# Fitting a nanobody to a pentapeptide repeat protein

A polar surface is a demanding place to bind: each group that gets buried gives up water and needs a partner in return. This site, on a pentapeptide repeat-containing protein from Paenibacillaceae, is mostly loops, where charged and polar side chains mingle with scattered isoleucines. A binder has to accommodate both kinds of chemistry.

Target sequence: MRIHTELTLAEFKELLRSGENHFSNIEVIESGELHDYNLDEVVFEECILTLDFSSSTFRKAKVIDSNIKTCIFANANLSNAEFINNSIEHCIFSHADITGITFVQNSRYSSECTLQDLMELVKE

Starting nanobody: QVQLQESGGGLVQAGGSLRLSCAASGSISSFAILGWYRQAPGKQRELLASIARGGRTEYADSVKDRFTISRDNAKNTVYLQINSLKPEDTAVYYCNSEKLGRRDNSINYWGQGTQVTVSS

The predicted pose of the binder on its target:
Amino acid sequence: MRIHTELTLAEFKELLRSGENHFSNIEVIESGELHDYNLDEVVFEECILTLDFSSSTFRKAKVIDSNIKTCIFANANLSNAEFINNSIEHCIFSHADITGITFVQNSRYSSECTLQDLMELVKE
Amino acid sequence: QVQLQESGGGLVQAGGSLRLSCAASGSISSFAILGWYRQAPGKQRELLASIARGGRTEYADSVKDRFTISRDNAKNTVYLQINSLKPEDTAVYYCNSEKLGRRDNSINYWGQGTQVTVSS
């Protein structure tokens, strides 16, 4: 049985600083900035996030079954990351590095957002 | 349970302006997304503008540069300034707030709507 965990932004940042990189069934209940963070190989599974990850790295990260509406990945390194079965309305991907990304079954405005759609979003 | 109440609609001549307000019964800072929609007779409801909890705004292309969404967290109110109105802007305007759930399972709260009628 999974336990839903609500975190403040400060609590979430502290877990990252302590080395935690697997987050399952958490909600960060605030918006806020995590600019220039190293989130390489992080796992978000069944999470709710509304965070600004501009210029952060997510190399080989996994974002799965999550609601990440309004998250910002502007100028982020998403190379070889996996974004699978997420809700991504209002996300920003401008100028992100999506080399080798797995991007499947993501929903944007009640439709699938394909990798081809993502390739256009990174140009914005 | 959050209640939303729109106001500020009415009859206006083409080229005119209105400021719509949406008062919430609770704190609007707890919602991830606040938005304004409209629905004309016989048409689908369409998103016009949204403002994220972090402050970023987005606009539909059809209203870009004429409409401005804003909010006042202290008054728990969301605004839509609608300028340079055209007859095709005639519709019922709705306020929406969204609390995110997991995997697209979000809760949306809707106001009752306010009529905007633009005469030529």

Every structure here is a prediction, and effects on binding are computed from those structures rather than measured. Numbering runs sequentially along each chain, without an antibody scheme. Each step makes one or more swaps in the parent, the best design so far.

## CDR3 at the target's N67 and K69

Step 1, S106->D, is expected to strengthen the complex. The binder's serine hydrogen-bonds to target N67. Aspartate keeps that bond and adds a salt bridge to target K69, so the gain probably comes from a short side chain serving both neighbors. D106 is carried forward.

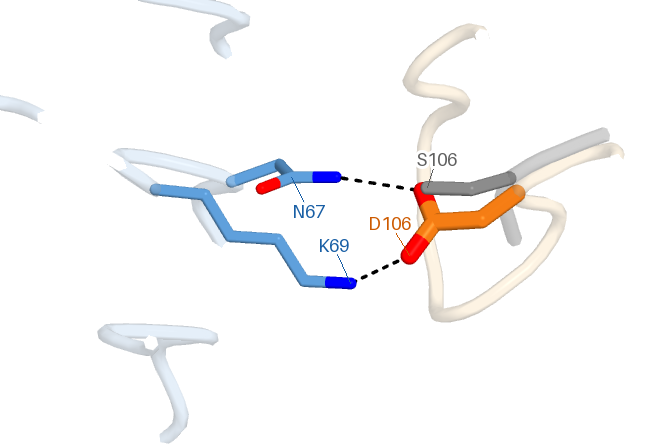
S106->D beside target N67 and K69, with the old side chain gray, the new one orange and target residues blue. Throughout, dashed lines are the polar contacts of just the one model drawn; the text counts only contacts that most of the models share.

Step 2 combines G101->R and R102->L, and this variant is predicted to bind more tightly than the parent. Binder position 101 bonds to target N67 through its backbone, before and after. At 102, arginine hydrogen-bonds to target N25 and rests against N25 and I48; leucine gives up N25 and settles against E46, I48 and S66. A compact hydrophobic group plausibly suits the surface around I48, though neither swap is tested separately. Both join the parent.

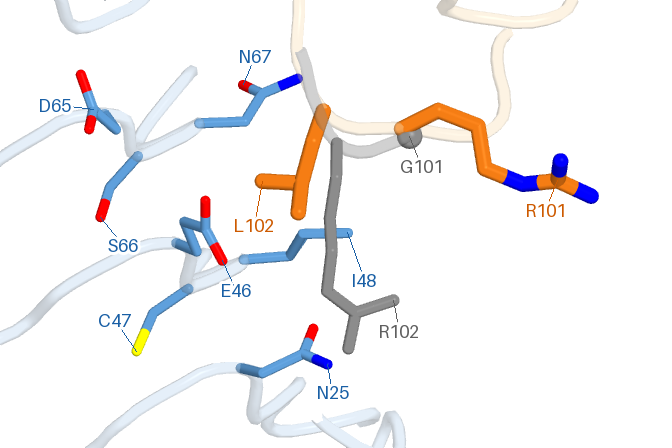
G101->R and R102->L among target N25, E46, I48, S66 and N67.

For step 3, E98->R with R101->Q, predicted affinity is lower than the parent's. The binder's E98 forms a salt bridge with target K69, whereas arginine brings a like charge close to that lysine and pairs with target E89 instead. Q101 retains the backbone bond to N67, and binder E58 gains a hydrogen bond to target Y109. Repulsion may contribute, but the glutamine could also matter. The parent stays.

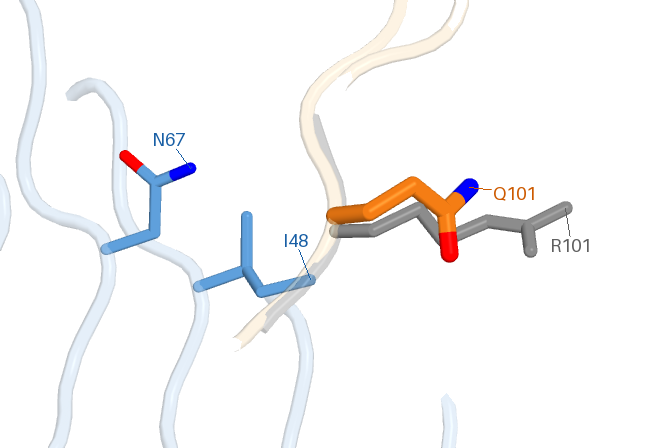
R101->Q near target I48 and N67.

## CDR2 beside the target's S31

Step 4 makes R53->L and D104->N, which together are expected to weaken the complex. Leucine lies against target E30 and S31 as arginine does, but cannot make its hydrogen bonds to S31 and T50. Binder D104 only grazes target S87, and asparagine finds no lasting partner. The lost bonds are the likelier cause, and both swaps are dropped.

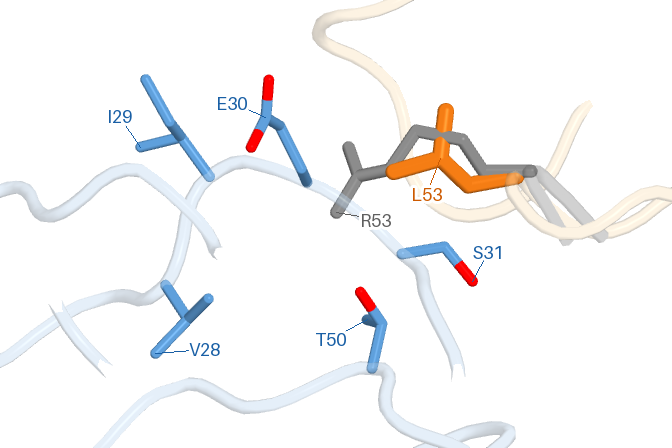
R53->L beside target E30, S31 and T50.

Taken alone, the G54->D variant of step 5 is predicted to bind less tightly than the parent. The binder's glycine brushes target S31, and aspartate brushes S31 and I72, while binder R56 gains contact with I72. These small changes do not explain the decline, although an unpaired carboxylate could carry a cost. The swap is set aside.

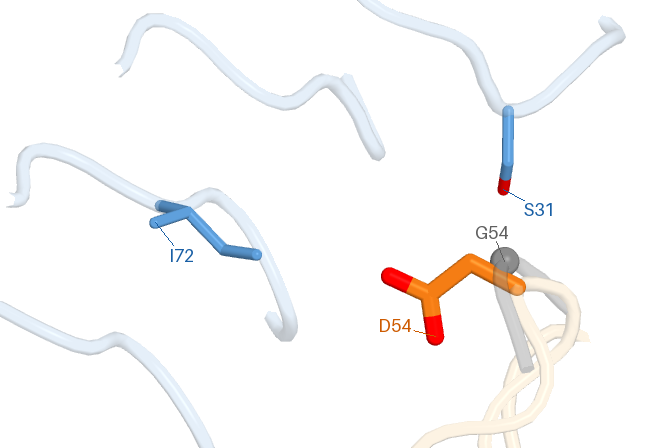
G54->D near target S31 and I72.

## Charges and bulk in CDR3 and CDR2

With E98->K in step 6, predicted affinity is similar to the parent's. The salt bridge to target K69 disappears and the new lysine makes no stable contact, but binder D104 now pairs with K69. That replacement may explain why a charge reversal is tolerated here. The parent keeps E98.

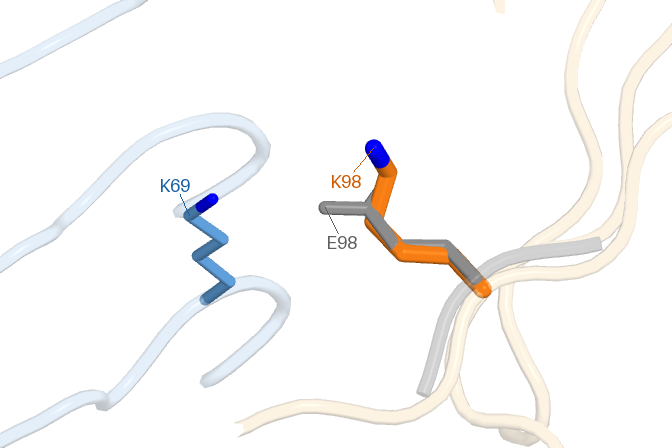
E98->K near target K69.

Step 7, E98->Y with R101->W, is expected to weaken the complex greatly. In the parent, these positions supply a salt bridge to target K69 and a backbone bond to N67. The variant has no reliably predicted binding arrangement, so its contacts cannot be read. The rings may be too bulky, but neither can be singled out, and neither is kept.

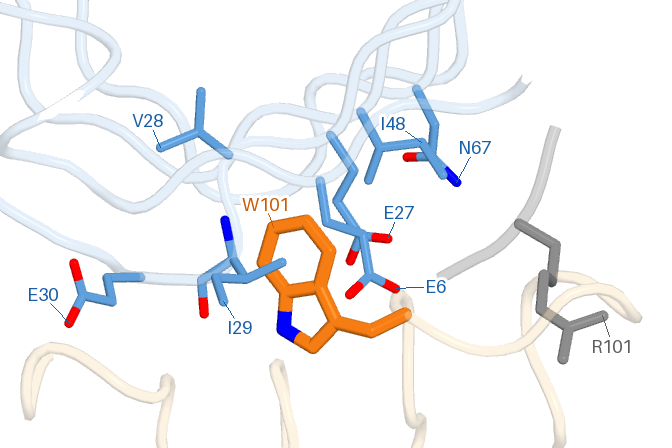
R101->W, with the variant laid onto the parent's pose, near target E27, I29, I48 and N67.

The G54->R variant of step 8 is predicted to bind far less tightly than the parent. Glycine's light touch on target S31 gives way to an arginine with no steady partner, and the binder shifts. Its R56 and E58 lose their hydrogen bonds to target H90, and its L102 leaves target I48. The long side chain seems to unsettle contacts well beyond its own position, and it is discarded.

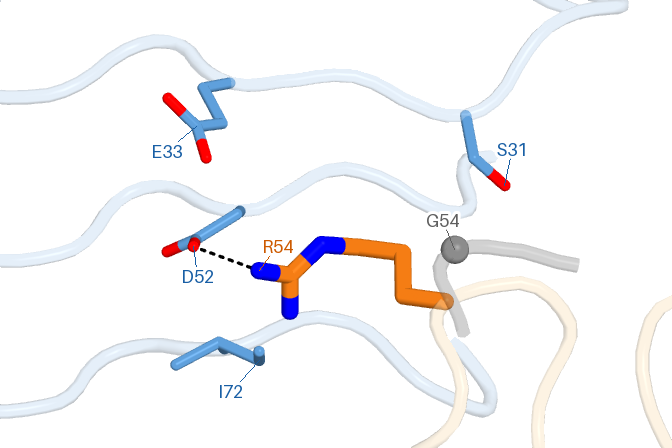
G54->R near target S31, E33, D52 and I72.

For R103->Y in step 9, predicted affinity is much lower. In this parent, the binder's R103 forms a salt bridge with target E46. Tyrosine hydrogen-bonds to E46 and N25 and leans on target R2, while binder R56 gains packing against H90. These neutral contacts apparently cannot replace the charge pair, so R103 stays.

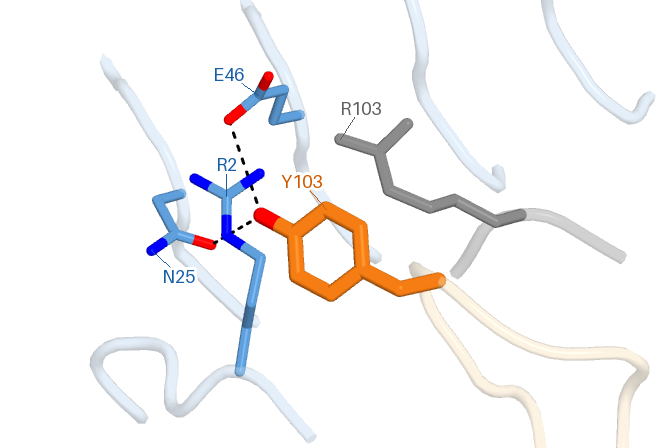
R103->Y, with the old binder laid onto the new pose, near target R2, N25 and E46.

## CDR2 along the target's T70 and H90

Step 10 pairs A52->F with G54->D and is expected to strengthen the complex. Alanine touches target T70, while phenylalanine covers both T70 and H90. D54 again just brushes S31 and I72. Elsewhere, binder I33 loses contact with H90, and binder R53 loses its bond to S31.

Since G54->D alone fares worse on this same parent, the comparison points to F52, whose broad ring probably fills space that alanine leaves open. Whether D54 helps alongside it is unknown. Both swaps are carried forward.

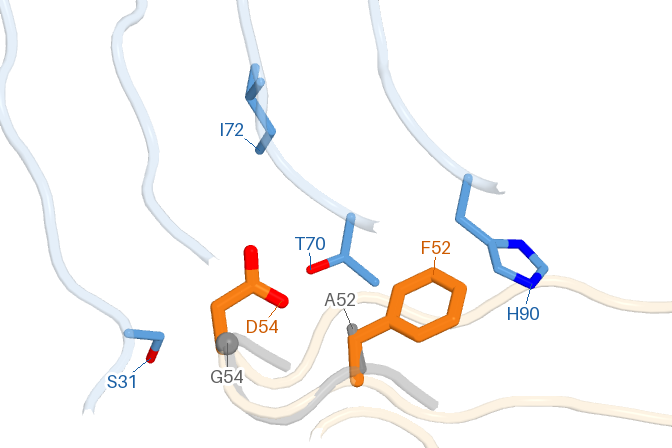
A52->F and G54->D beside target S31, T70, I72 and H90.

Step 11 introduces F52->H and R53->Q, and the variant is predicted to bind far less tightly than the parent. Histidine still lies against target T70 and H90. Glutamine keeps the bond to T50 and the contact with S31, and trades packing on E30 for a bond to the backbone of target I29. So much survives that the contacts hardly explain the size of the drop. A more polar ring or the loss of positive charge near E30 could be responsible. Neither swap is adopted.

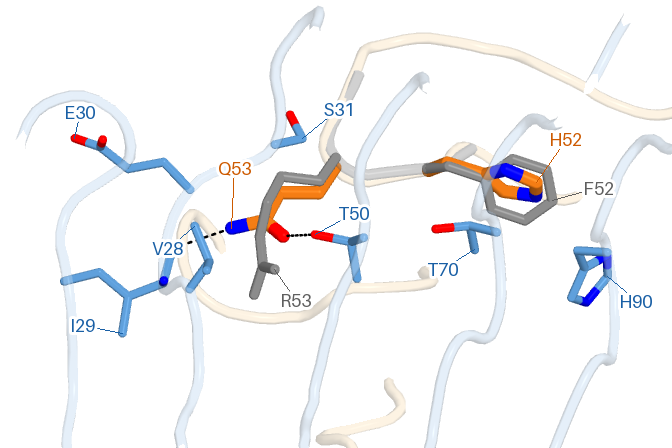
F52->H and R53->Q among target I29, E30, S31, T50, T70 and H90.

In step 12, D54->H with R101->K, predicted affinity is lower. Where aspartate makes only glancing contact, histidine packs against target I72 and bonds to the backbone of T70, but binder R56 loses its own bond to that backbone. K101 preserves the backbone bond to target N67. Histidine may be competing with R56, though the lysine's share is unresolved. The parent is unchanged.

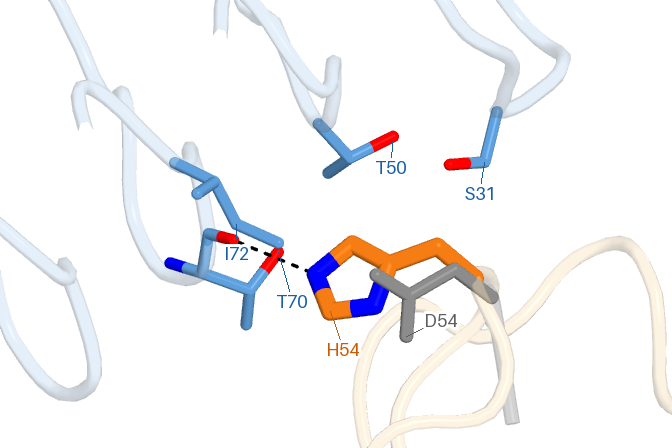
D54->H near target S31, T50, T70 and I72.

Step 13, S50->E with R56->K, is expected to weaken the complex. Binder position 50 scarcely reaches target H90 with either side chain. R56, however, bonds to the backbone of target T70 and H90 and lies across I72 and I92, and lysine retains only the I72 contact. Arginine's flat, branched tip probably offers a geometry that charge alone cannot supply. Both swaps are left behind.

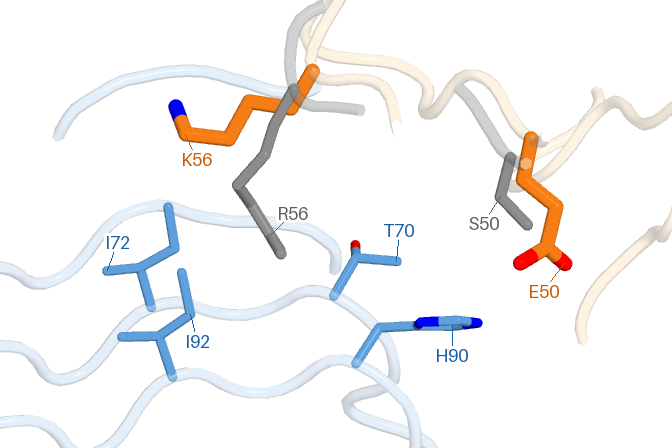
S50->E and R56->K near target T70, I72, H90 and I92.

On its own, R53->V in step 14 gives a variant predicted to bind far less tightly than the parent. Valine touches target S31 but loses arginine's packing on E30 and hydrogen bond to T50. Read with the leucine and glutamine variants, this suggests that the position benefits from length, hydrogen bonding and positive charge together. R53 remains.

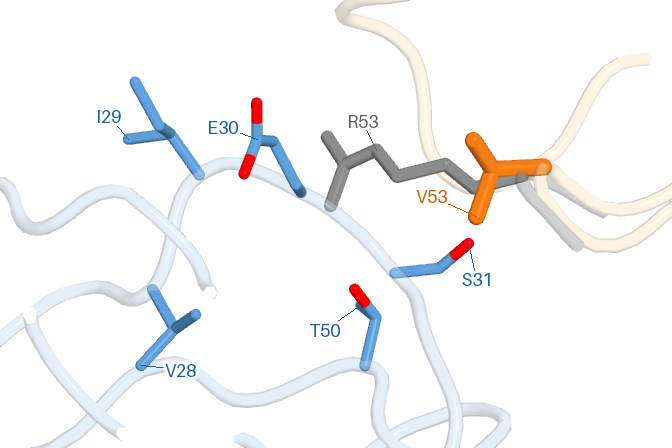
R53->V beside target E30, S31 and T50.

## The CDR3 backbone and side chains around N67

For step 15, R101->P, predicted affinity is much lower. The backbone bond to target N67 persists, so the contacts leave this result unexplained. Proline may restrict the loop's shape, or the arginine side chain may contribute indirectly. The parent keeps R101.

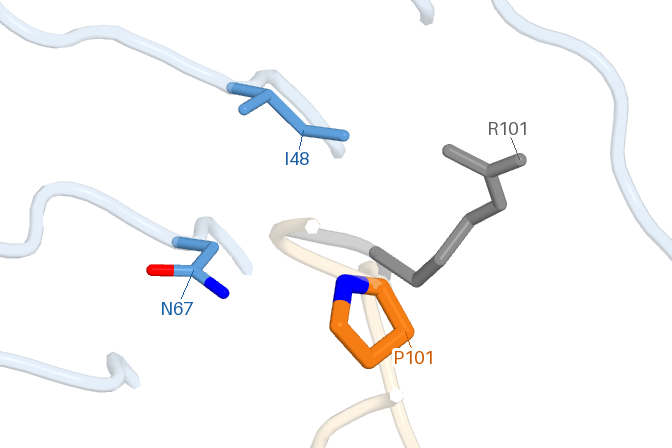
R101->P near target I48 and N67.

Step 16, D106->L, is expected to weaken the complex. Aspartate's hydrogen bond to target N67 and salt bridge to K69 both vanish, leaving leucine in faint contact with K69. Like the serine comparison, this suggests that the spot rewards a charged hydrogen-bond acceptor. D106 stays.

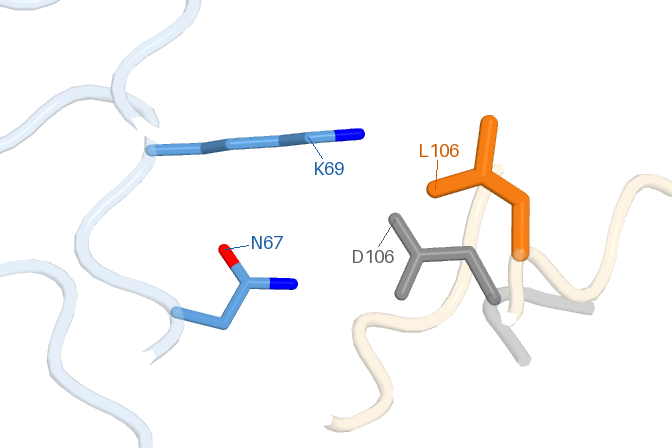
D106->L beside target N67 and K69.

## The whole interface

The best design is the one from step 10, carrying A52->F, G54->D, G101->R, R102->L and S106->D. Its interface is modelled with confidence, and it is predicted to bind far better than the starting nanobody.

Final nanobody: QVQLQESGGGLVQAGGSLRLSCAASGSISSFAILGWYRQAPGKQRELLASIFRDGRTEYADSVKDRFTISRDNAKNTVYLQINSLKPEDTAVYYCNSEKLRLRDNDINYWGQGTQVTVSS

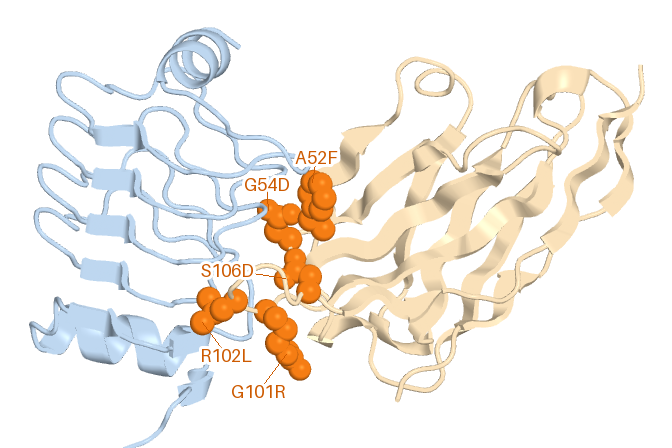
The final complex, with the target pale blue, the binder pale orange and side chains that differ from the start as orange spheres.

In CDR3, the predictions favor aspartate at binder position 106, serving target N67 and K69. E98 also pairs with K69, though another acid seems able to stand in. L100 and L102 provide hydrophobic cover for target I48, and position 101 bonds to N67 through its backbone. Arginine is preferred to tyrosine at 103, although its salt bridge to E46 is not a steady feature of the final model.

In CDR2, they favor phenylalanine at 52 over target T70 and H90, arginine at 53 reaching E30, S31 and T50, and arginine at 56 bonding to the T70 and H90 backbone. Binder E58 adds a hydrogen bond to H90, and I33 of CDR1 rests on T70.

The predictions disfavor replacing the arginines at 53 and 56, or placing arginine at 54, proline at 101, leucine at 106, or large aromatics at 98 and 101 together. On this surface, they reward added contact chiefly when the main polar partnerships survive.